# Antibody substitutions against a family 5 extracellular solute-binding protein

The target is an extracellular solute-binding protein of family 5 from Aurantimonadaceae.

Target sequence: MVLATVALAGCRTDAAPLAVPVGPAPNAAEVRYIRDTGAAIYRRQGFERTRGFVFAEPGRGFAVCLRAPLRDGRLDHTLLILQRRIEGAVSQVEDDATILRAAADVGPCRNRSDWVPA

Starting antibody Fv, numbered sequentially along each chain: VH: QVQLVQSGAELKKPGASVKLSCKASGYTFTNYLMSWVKQATGQGLEWIGEIDPYVDETYYNEKFKGRATLTADKSTSTAYMELRSLRSEDSAVYFCARKYLLPQLRIWGTGTTVTVSS VL: DIQMTQSPSSLSASVGDRVTITCKASDHIDDFLAWYQQKPGQAPRLLISGTSRLLTGVPSRFSGSGTGKDYTLTISSLQPEDFATYYCQQSKYDESTFGGGTKVEIK

A model of the two together, with the target as the first chain:
């Protein structure tokens, strides 16, 4: 039993937080845009985004998920799709993002472990 | 094209109620929050509140809480504001306005004039 | 609840003038600040979001700046169609609030 106890302690020391899937991530300008867009839906309070894009292809778009608790305790999800990457400072913004909220559209947002504050 | 068409002018006596409508077209009604703004004649803008028509969550300016009720009908893409116990200071133009990809009000309705007089 | 103090409440100016309008928030609102233009009998028109983000179709003579609590709308060379009332709005907190407005009149 002593050897088993030492083995258990050894196994636990390398348990880093689960690594989220590595993929392209929003840059600082995009994080700001995502925060502002999320606030249009969830206000400033209590919403999170995925750390990276849940899909990222020029023809399909560059998508993040948002989630927020509702007053009744349910989690709501939104799929936010940028049609192109955003670079640098923005002085005039084209409306080229899509917001999807229906249950059929937000499948990519379910059962994820990569949530960060938006 | 995105449009918000508001109901016609209302003439009411003090103590009555009014229910204003805002019919949305040209976008997915449930994807965006709808705000209501008051402007008394010759006065500034006052935010009344807003509704998330997907989940029916409502948010109110404390000044109007208890007298204003915001609702939405998904099947007709119509937002409603009911204001009860009307007073002369409720005489104003009432706008519906939709948030877009940003938390600010980009799309505005045509406004409904409410006149409260004895 | 956030107070938005807008100044001046009115001003007179000539075509070609540089006009500056200010809004001061009672607490930090980061970049959740918008500017609207309203002409008589019309709904407000959003000019600027996120402090300095000019909307499509708004002339480049309009600009916004600011940080923290202090925000500015500038019209670099006033045009005849710019005589209107201007409002700021914060949308950081649960209750959104407008400034009191600035009426820009022809001198």
């Amino acid at each position: 039993m002593v050897l088993a106890t030492v083995a258990l302690a050894g196994c636990r020391t390398d348990a880093a937080p689960l690594a989220v899937p590595v993929g392209p991530a929003p840059n600082a300008a995009e994080v700001r845009y995502i925060r502002d867009t999320g606030a249009a839906i969830y206000r400033r309070q209590g919403f999170e985004r995925t750390r990276g894009f849940v899909f990222a292809e020029p023809g399909r778009g560059f998508a993040v998920c948002l989630r927020a608790p509702l007053r009744d305790g349910r989690l709501d999800h939104t799929l936010l799709i940028l049609q192109r990457r955003i670079e640098g400072a923005v002085s005039q913004v084209e409306d080229d993002a899509t917001i999807l909220r229906a249950a059929a559209d937000v499948g990519p947002c379910r059962n994820r472990s990569d949530w960060v504050p938006a | 094209q995105v449009q918000l068409v508001q109901s016609g002018a209302e003439l009411k006596k003090p103590g009555a109620s009014v229910k204003l409508s805002c019919k949305a077209s040209g976008y997915t009604f449930t994807n965006y929050l709808m705000s209501w703004v008051k402007q008394a004649t010759g006065q500034g803008l006052e935010w009344i509140g807003e509704i998330d028509p997907y989940v029916d969550e409502t948010y109110y300016n404390e000044k109007f809480k208890g007298r204003a009720t915001l609702t939405a009908d998904k099947s007709t893409s119509t937002a409603y504001m009911e204001l009860r116990s009307l007073r002369s200071e409720d005489s104003a133009v009432y706008f519906c306005a939709r948030k877009y990809l940003l938390p600010q009000l980009r799309i505005w309705g045509t406004g409904t004039t409410v006149t409260v007089s004895s | 609840d956030i107070q938005m103090t807008q100044s001046p409440s009115s001003l007179s100016a000539s075509v070609g003038d540089r006009v500056t309008i200010t809004c001061k928030a009672s607490d930090h609102i980061d970049d959740f600040l918008a500017w609207y233009q309203q002409k008589p009998g019309q709904a407000p028109r959003l000019l600027i979001s996120g402090t300095s983000r000019l909307l499509t179709g708004v002339p480049s003579r309009f600009s916004g700046s600011g940080t923290g609590k202090d925000y500015t709308l500038t019209i670099s060379s006033l045009q005849p169609e710019d005589f209107a009332t201007y409002y700021c709005q914060q949308s950081k907190y649960d209750e959104s609030t407008f400034g009191g407005g600035t009426k820009v009149e022809i001198k």

All structures and binding effects described here are computed predictions, not experimental measurements.

## Contacts around the target's helices and Arg71 loop

What does light-chain Ser52Val do at a CDR-L2 position that has no lasting contact with the target?

Predicted affinity is essentially unchanged, and the starting design remains the parent sequence. Valine makes no lasting contact either, which probably explains why trading a hydroxyl for a branched hydrocarbon matters so little.

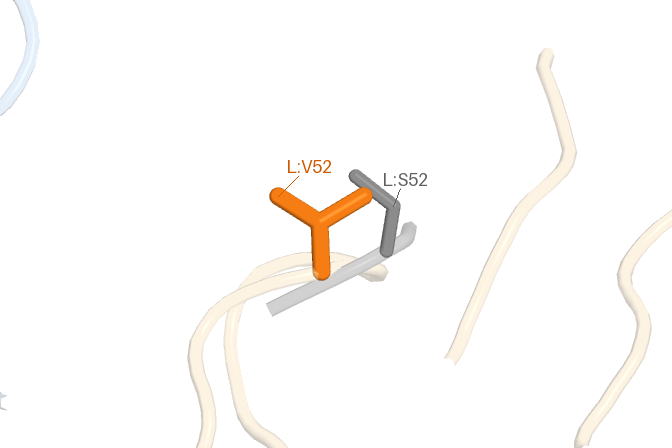
Light-chain Ser52Val has no target residue near enough to draw; close-ups show the old side chain in gray, the new in orange and target residues in blue. In every panel, a dashed line is a polar contact in that particular model; the description keeps to bonds found in a majority of the models.

Heavy-chain Leu33, in CDR-H1, rests against target Ile41. How does Leu33Glu fare?

Predicted affinity falls sharply. The candidate cannot be placed reliably on the target, so its contacts are unknown. Leucine presumably fits the nonpolar Ile41 in a way that a charged carboxylate cannot.

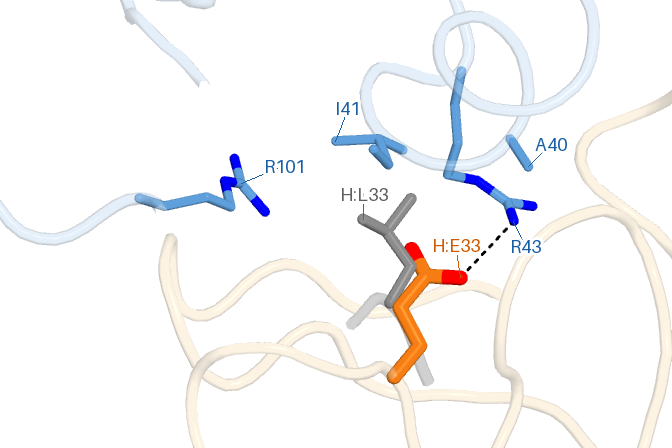
Heavy-chain Leu33Glu with target Ala40, Ile41, Arg43 and Arg101.

What follows from heavy-chain Glu57Ala, given that this CDR-H2 glutamate lies against target Leu70 and Arg71 and hydrogen-bonds to the Arg71 backbone?

The candidate is a poorer predicted binder, and its position on the target is uncertain. Alanine has little reach and no side-chain hydrogen-bonding group, so it probably gives up much of the hold on this loop.

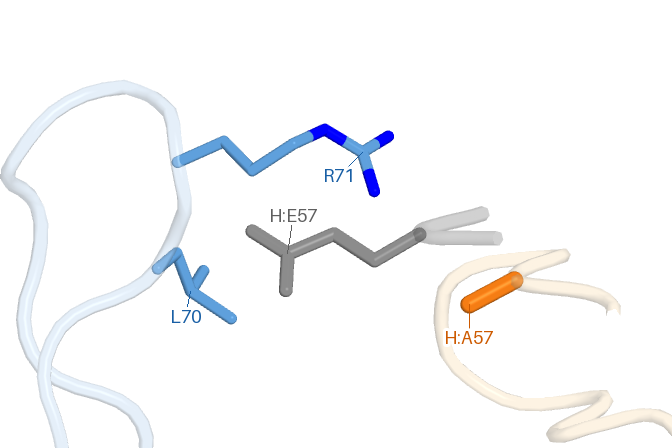
Heavy-chain Glu57Ala beside target Leu70 and Arg71.

In CDR-H3, heavy-chain Tyr100 only grazes target Ala40 and Asp95. What is the effect of Tyr100Lys?

Predicted affinity decreases. The lysine forms a salt bridge with target Asp95, and heavy-chain Leu33 gains contact with target Arg43, so the contacts do not explain the loss. One possibility is that the new charge pair fails to repay the cost of drawing both groups out of water.

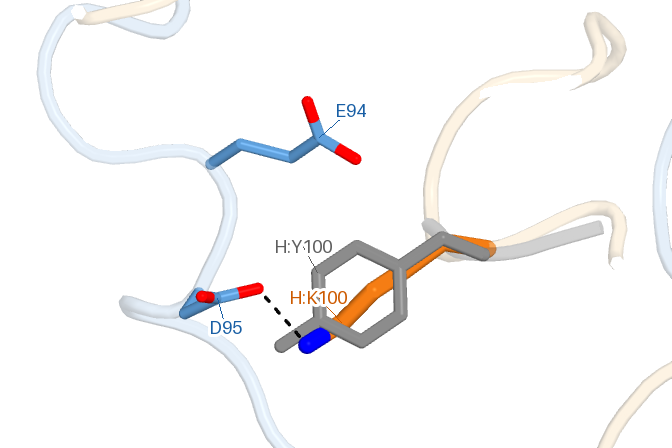
Heavy-chain Tyr100Lys with target Glu94 and Asp95.

## Target Arg43 and the neighboring helix

Light-chain Asp94, in CDR-L3, hydrogen-bonds through its backbone to target Arg43. Does Asp94Leu make a difference?

It comes out far behind in the prediction, with no dependable model of the complex. Leucine could in principle make the same backbone bond, which suggests that the side chain matters too, perhaps by supplying negative charge near target Arg43 and Arg44.

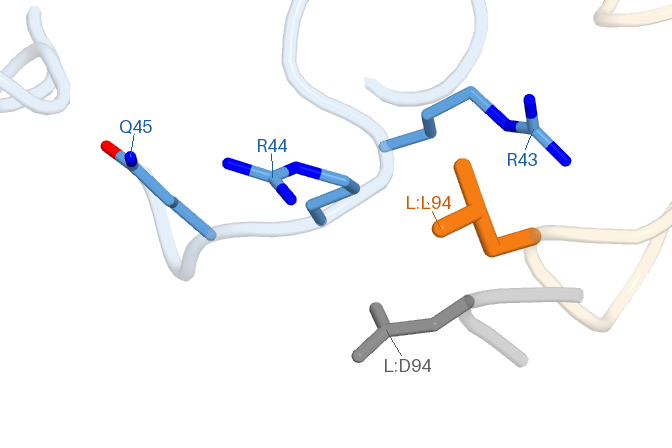
Light-chain Asp94Leu with target Arg43, Arg44 and Gln45.

How does heavy-chain Tyr59Gln compare with the parent sequence, where the CDR-H2 tyrosine lies against target Arg43 and Arg71?

This candidate is expected to be a much weaker binder, and its binding arrangement is unresolved. An aromatic ring offers arginines a broad, electron-rich face, which the smaller, flexible glutamine probably cannot replace.

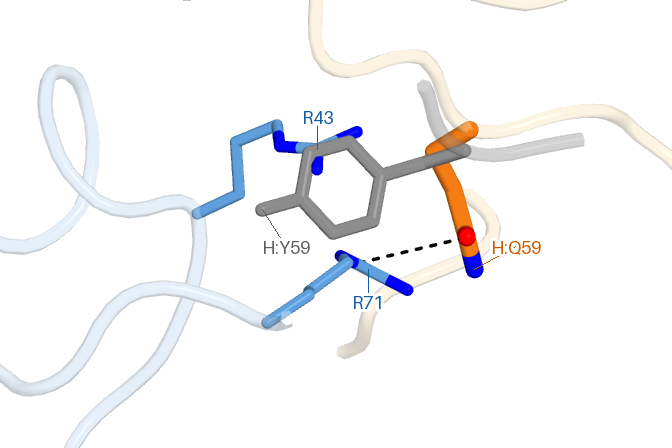
Heavy-chain Tyr59Gln with target Arg43 and Arg71.

Heavy-chain Leu101, in CDR-H3, nestles against target Thr37, Ala97 and Ile99, and its backbone hydrogen-bonds to Thr37. What happens with Leu101Met?

Predicted affinity falls, and the complex is too uncertain for new contacts to be read. Both side chains are hydrophobic, so the likely difference is shape: branched leucine may fill this spot better than a longer, more mobile methionine.

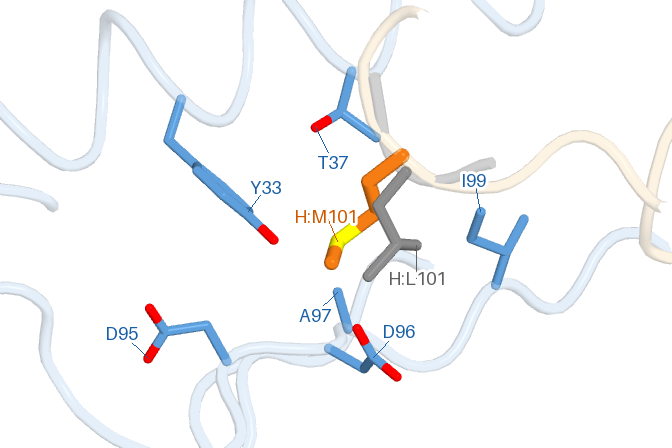
Heavy-chain Leu101Met among target residues including Thr37, Ala97 and Ile99.

Also in CDR-H3, heavy-chain Lys99 touches target Ala40 and sits near the like charge of target Arg43. Where does Lys99Phe leave the design?

It comes out about level and is not carried forward. Phenylalanine keeps the Ala40 contact and removes the like-charge pairing, but heavy-chain Leu101 loses its hydrogen bond to target Thr37 and its contacts with Ala97 and Ile99. These effects may roughly cancel.

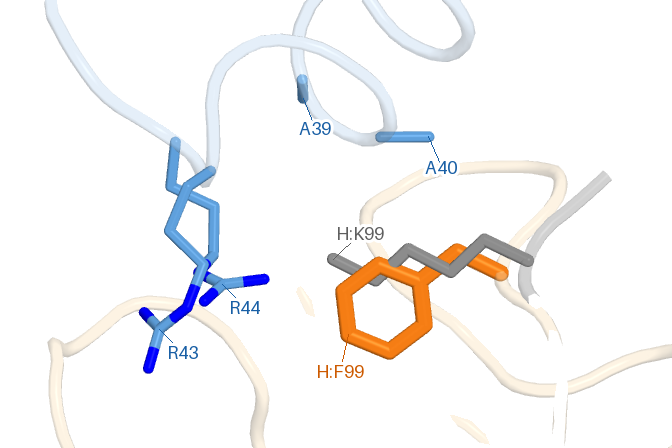
Heavy-chain Lys99Phe with target Ala39, Ala40, Arg43 and Arg44.

## The target surface from Arg32 to Ala40

Light-chain Asp31, in CDR-L1, forms salt bridges with target Arg32 and Arg35 while lying near the negative target Asp36. What does Asp31Met bring?

Predicted affinity decreases steeply, and no trustworthy placement emerges. The attraction to the arginines, which neutral methionine gives up, seems to be worth more than any relief from repulsion by Asp36.

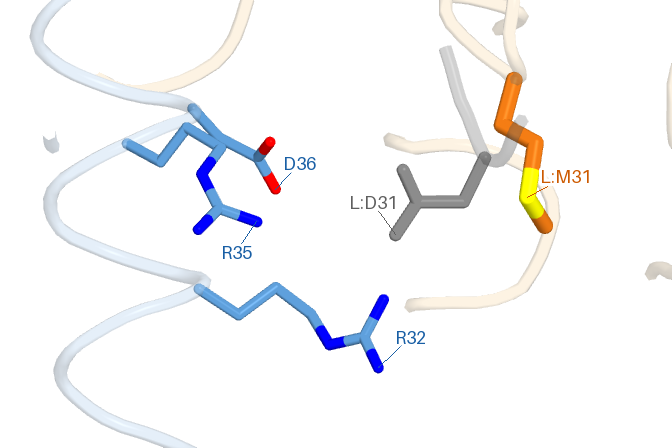
Light-chain Asp31Met with target Arg32, Arg35 and Asp36.

Its neighbor, light-chain Phe32, leans on target Asp36 and Ala39. How does the prediction respond to Phe32Asp?

Predicted affinity rises, and this candidate becomes the parent sequence. The new aspartate forms a salt bridge with target Arg44, while heavy-chain Leu33 gains contact with target Arg43 and heavy-chain Leu102 with target Val93. Pairing with Arg44 probably contributes more than the ring's packing does, though the shifts elsewhere may also help.

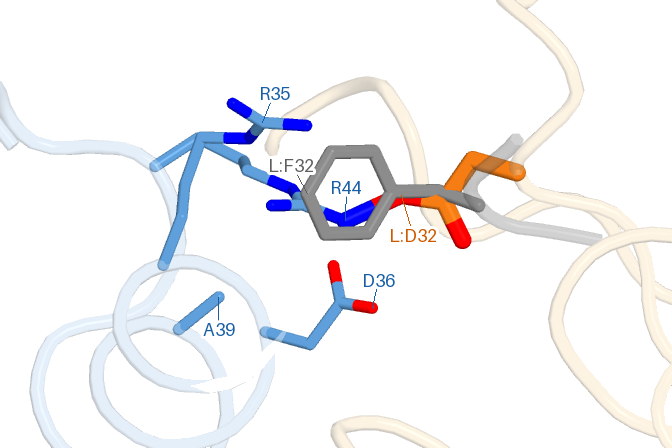
Light-chain Phe32Asp with target Arg35, Asp36, Ala39 and Arg44.

With light-chain Asp32 in place, heavy-chain Lys99 still touches target Ala40 and lies near Arg43. What does Lys99Leu do?

The result is a far poorer predicted binder. Leucine only brushes Ala40 and Arg43. Although some contacts appear elsewhere, heavy-chain Leu33 and Tyr59 lose their packing against Arg43, and heavy-chain Leu101 loses its hydrogen bond to target Thr37. Lysine and phenylalanine may both reach Ala40 in a way leucine cannot, although phenylalanine was tried in a different parent sequence.

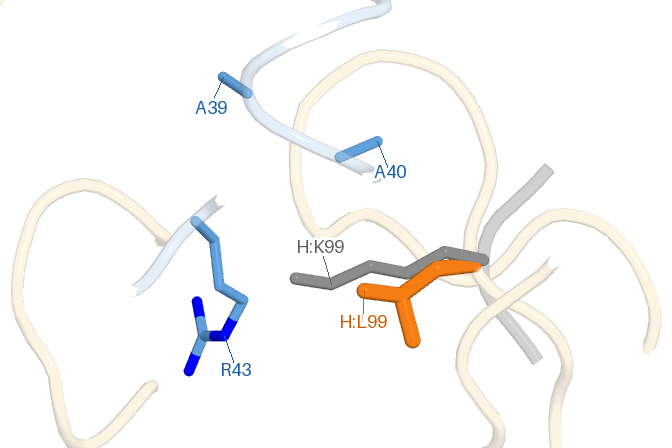
Heavy-chain Lys99Leu with target Ala39, Ala40 and Arg43.

## The target's Arg101 region and the light-chain CDR-L2 edge

Heavy-chain Tyr54, in CDR-H2, lies along target Arg101 and hydrogen-bonds to its backbone. How does Tyr54Asp turn out?

Predicted affinity falls a long way. Aspartate still touches Arg101, but it lacks the hydrogen bond and sits close to target Asp76. Heavy-chain Leu102 also loses contact with target Val93. Repulsion from Asp76 and the missing bond probably outweigh any attraction to the arginine.

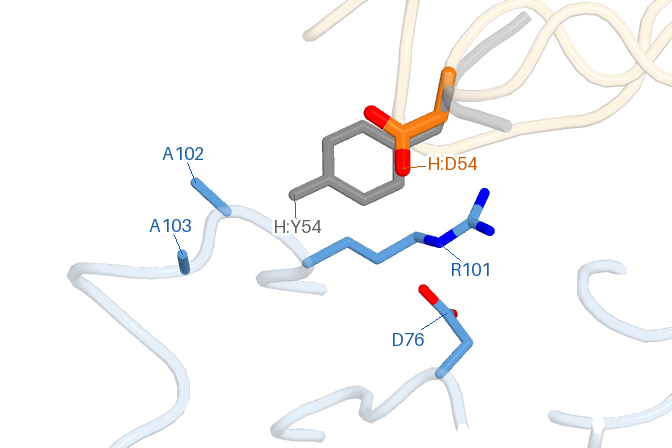
Heavy-chain Tyr54Asp with target Asp76, Arg101, Ala102 and Ala103.

What about light-chain Gly50Pro, at a CDR-L2 glycine that makes only glancing contact with target Arg32?

The candidate comes out far behind in the prediction. Proline just skims target Asp36, and heavy-chain Leu102 loses its contact with target Val93. Such small changes hardly explain so large a loss; the rigid proline ring may disallow a loop shape that glycine permits.

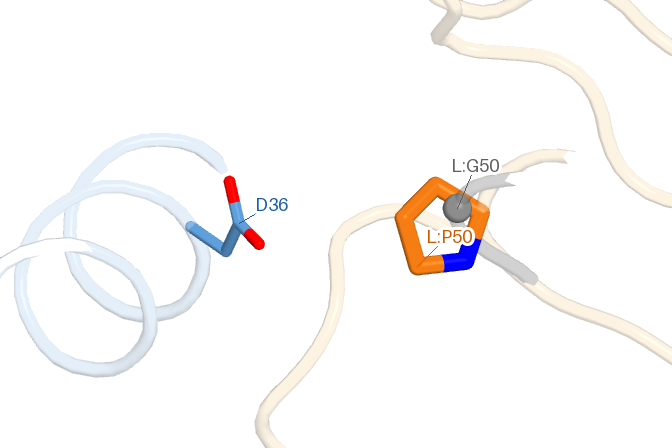
Light-chain Gly50Pro beside target Asp36.

Further along CDR-L2, light-chain Leu55 lightly touches target Ser91 and Glu94. What comes of Leu55Gln?

It is expected to be a weaker binder. Glutamine makes only faint contact with target Gln92 and Glu94. Heavy-chain Asn31 gains a hydrogen bond to the target Arg101 backbone, and heavy-chain Arg106 a salt bridge with target Asp95, but heavy-chain Leu102 and Pro103 lose contact with target Val93 and Ala39, respectively. This mixed picture offers no clear cause.

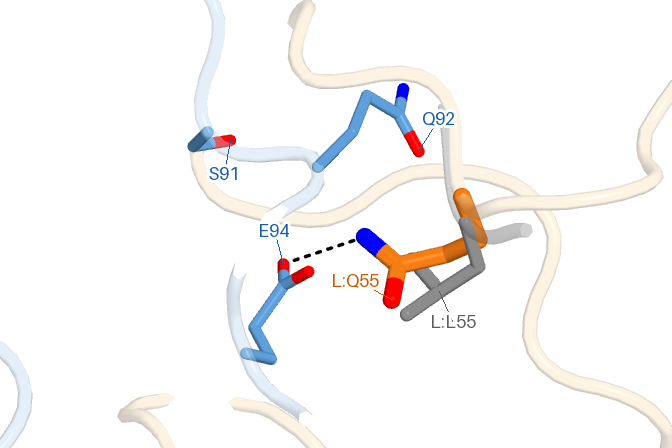
Light-chain Leu55Gln with target Ser91, Gln92 and Glu94.

How does heavy-chain Tyr54Lys fare, replacing the tyrosine that contacts target Arg101 and bonds to its backbone?

Predicted affinity increases, and the substitution joins light-chain Phe32Asp in the parent sequence. Lysine keeps both interactions with Arg101, despite their like charges, and adds packing and a salt bridge with target Asp76. Heavy-chain Asn31 also gains a hydrogen bond to the Arg101 backbone, and light-chain Leu55 settles against target Glu94. Together with the aspartate result, this suggests that Asp76 sets the charge preference here.

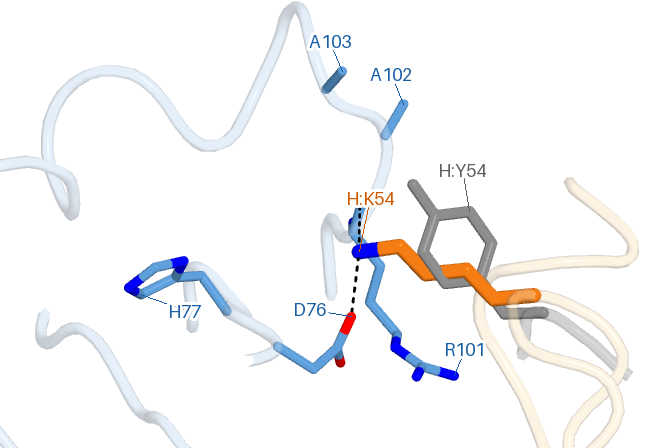
Heavy-chain Tyr54Lys among target residues including Asp76, His77 and Arg101.

Heavy-chain Asn31, in CDR-H1, now hydrogen-bonds to the backbone of target Ile99 and Arg101 and rests against Ile99 and Leu100. What changes with Asn31Ser?

The candidate is a poorer predicted binder. Serine retains only the Ile99 hydrogen bond, probably because it is too short to span both backbone sites as the asparagine amide does. Light-chain Leu55 also loses its contact with target Glu94, and light-chain Ser91 its backbone hydrogen bond to target Arg44.

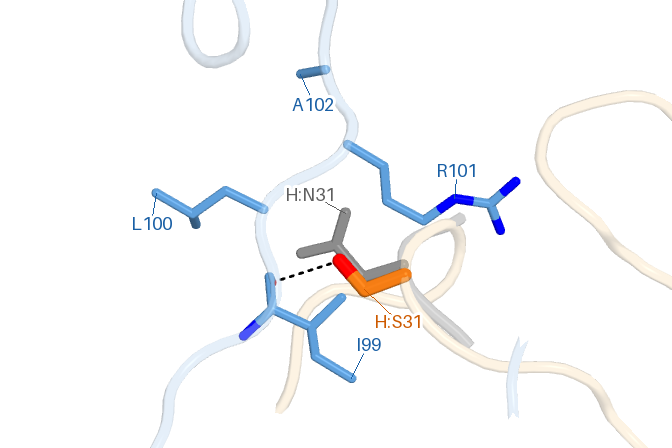
Heavy-chain Asn31Ser with target Ile99, Leu100, Arg101 and Ala102.

In the same loop, heavy-chain Leu33 still sits against target Ile41. What is the effect of Leu33Met?

Predicted affinity decreases. Methionine contacts target Tyr42 instead of Ile41. Heavy-chain Pro103 gains contacts with target Asp36 and Arg44, and heavy-chain Lys99 is no longer close to the charge of target Arg43, but these shifts apparently do not compensate. With glutamate also behind, the position seems to favor leucine's particular fit against Ile41.

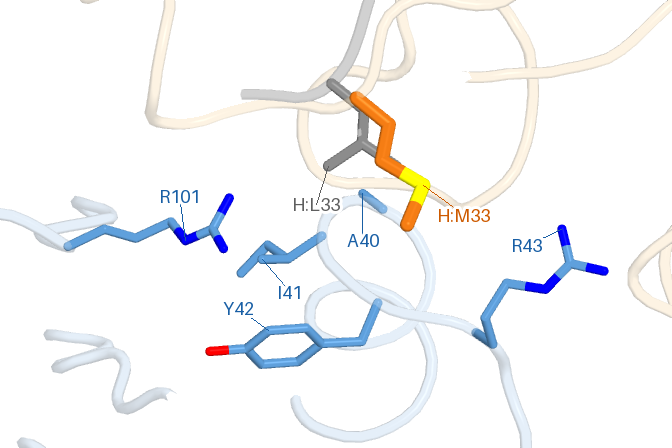
Heavy-chain Leu33Met among target residues including Ile41, Tyr42 and Arg43.

## The whole interface

The best design carries heavy-chain Tyr54Lys/light-chain Phe32Asp. It is expected to be a much stronger binder than the starting antibody, and its interface is modelled with confidence.

Final sequence: VH: QVQLVQSGAELKKPGASVKLSCKASGYTFTNYLMSWVKQATGQGLEWIGEIDPKVDETYYNEKFKGRATLTADKSTSTAYMELRSLRSEDSAVYFCARKYLLPQLRIWGTGTTVTVSS VL: DIQMTQSPSSLSASVGDRVTITCKASDHIDDDLAWYQQKPGQAPRLLISGTSRLLTGVPSRFSGSGTGKDYTLTISSLQPEDFATYYCQQSKYDESTFGGGTKVEIK

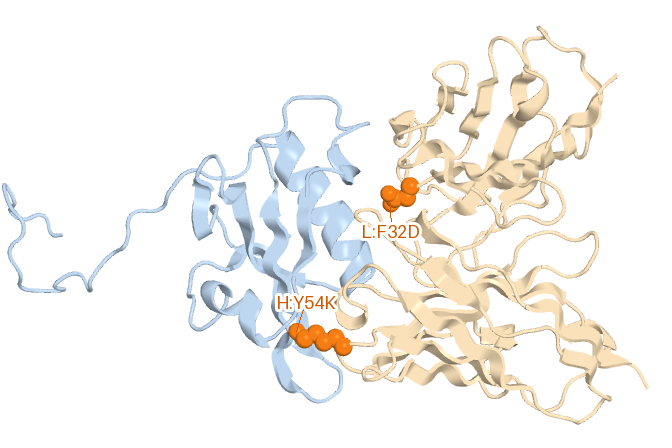
The final complex, with the target in pale blue, the antibody in pale orange and the side chains that differ from the start as orange spheres.

What does this target want from a binder?

The predictions favor charges matched to particular partners. On the light chain, that means aspartates at positions 32 and 94, facing target Arg44 and Arg43. Light-chain Asp31 is also strongly preferred to methionine in the starting design, although its salt bridges do not appear in the final model. At heavy-chain position 54, the preference is for a long, positive side chain that reaches target Asp76 while keeping the hydrogen bond to the Arg101 backbone.

Elsewhere on the heavy chain, they favor specific shapes: leucine at 33 against target Ile41, leucine at 101 against target Thr37, Ala97 and Ile99, and an aromatic ring at 59 against target Arg43 and Arg71. Heavy-chain Asn31 and Glu57 supply polar groups with enough reach to bond to the target's backbone.

The predictions argue against shortening those polar side chains, exchanging either leucine for methionine, or putting an acid at heavy-chain 33 or 54. Heavy-chain 99 tolerates phenylalanine in the starting design, but leucine there is costly in the later parent sequence. Even lightly engaged positions call for care, since predicted affinity falls with light-chain Gly50Pro, light-chain Leu55Gln and heavy-chain Tyr100Lys, the last despite a new salt bridge.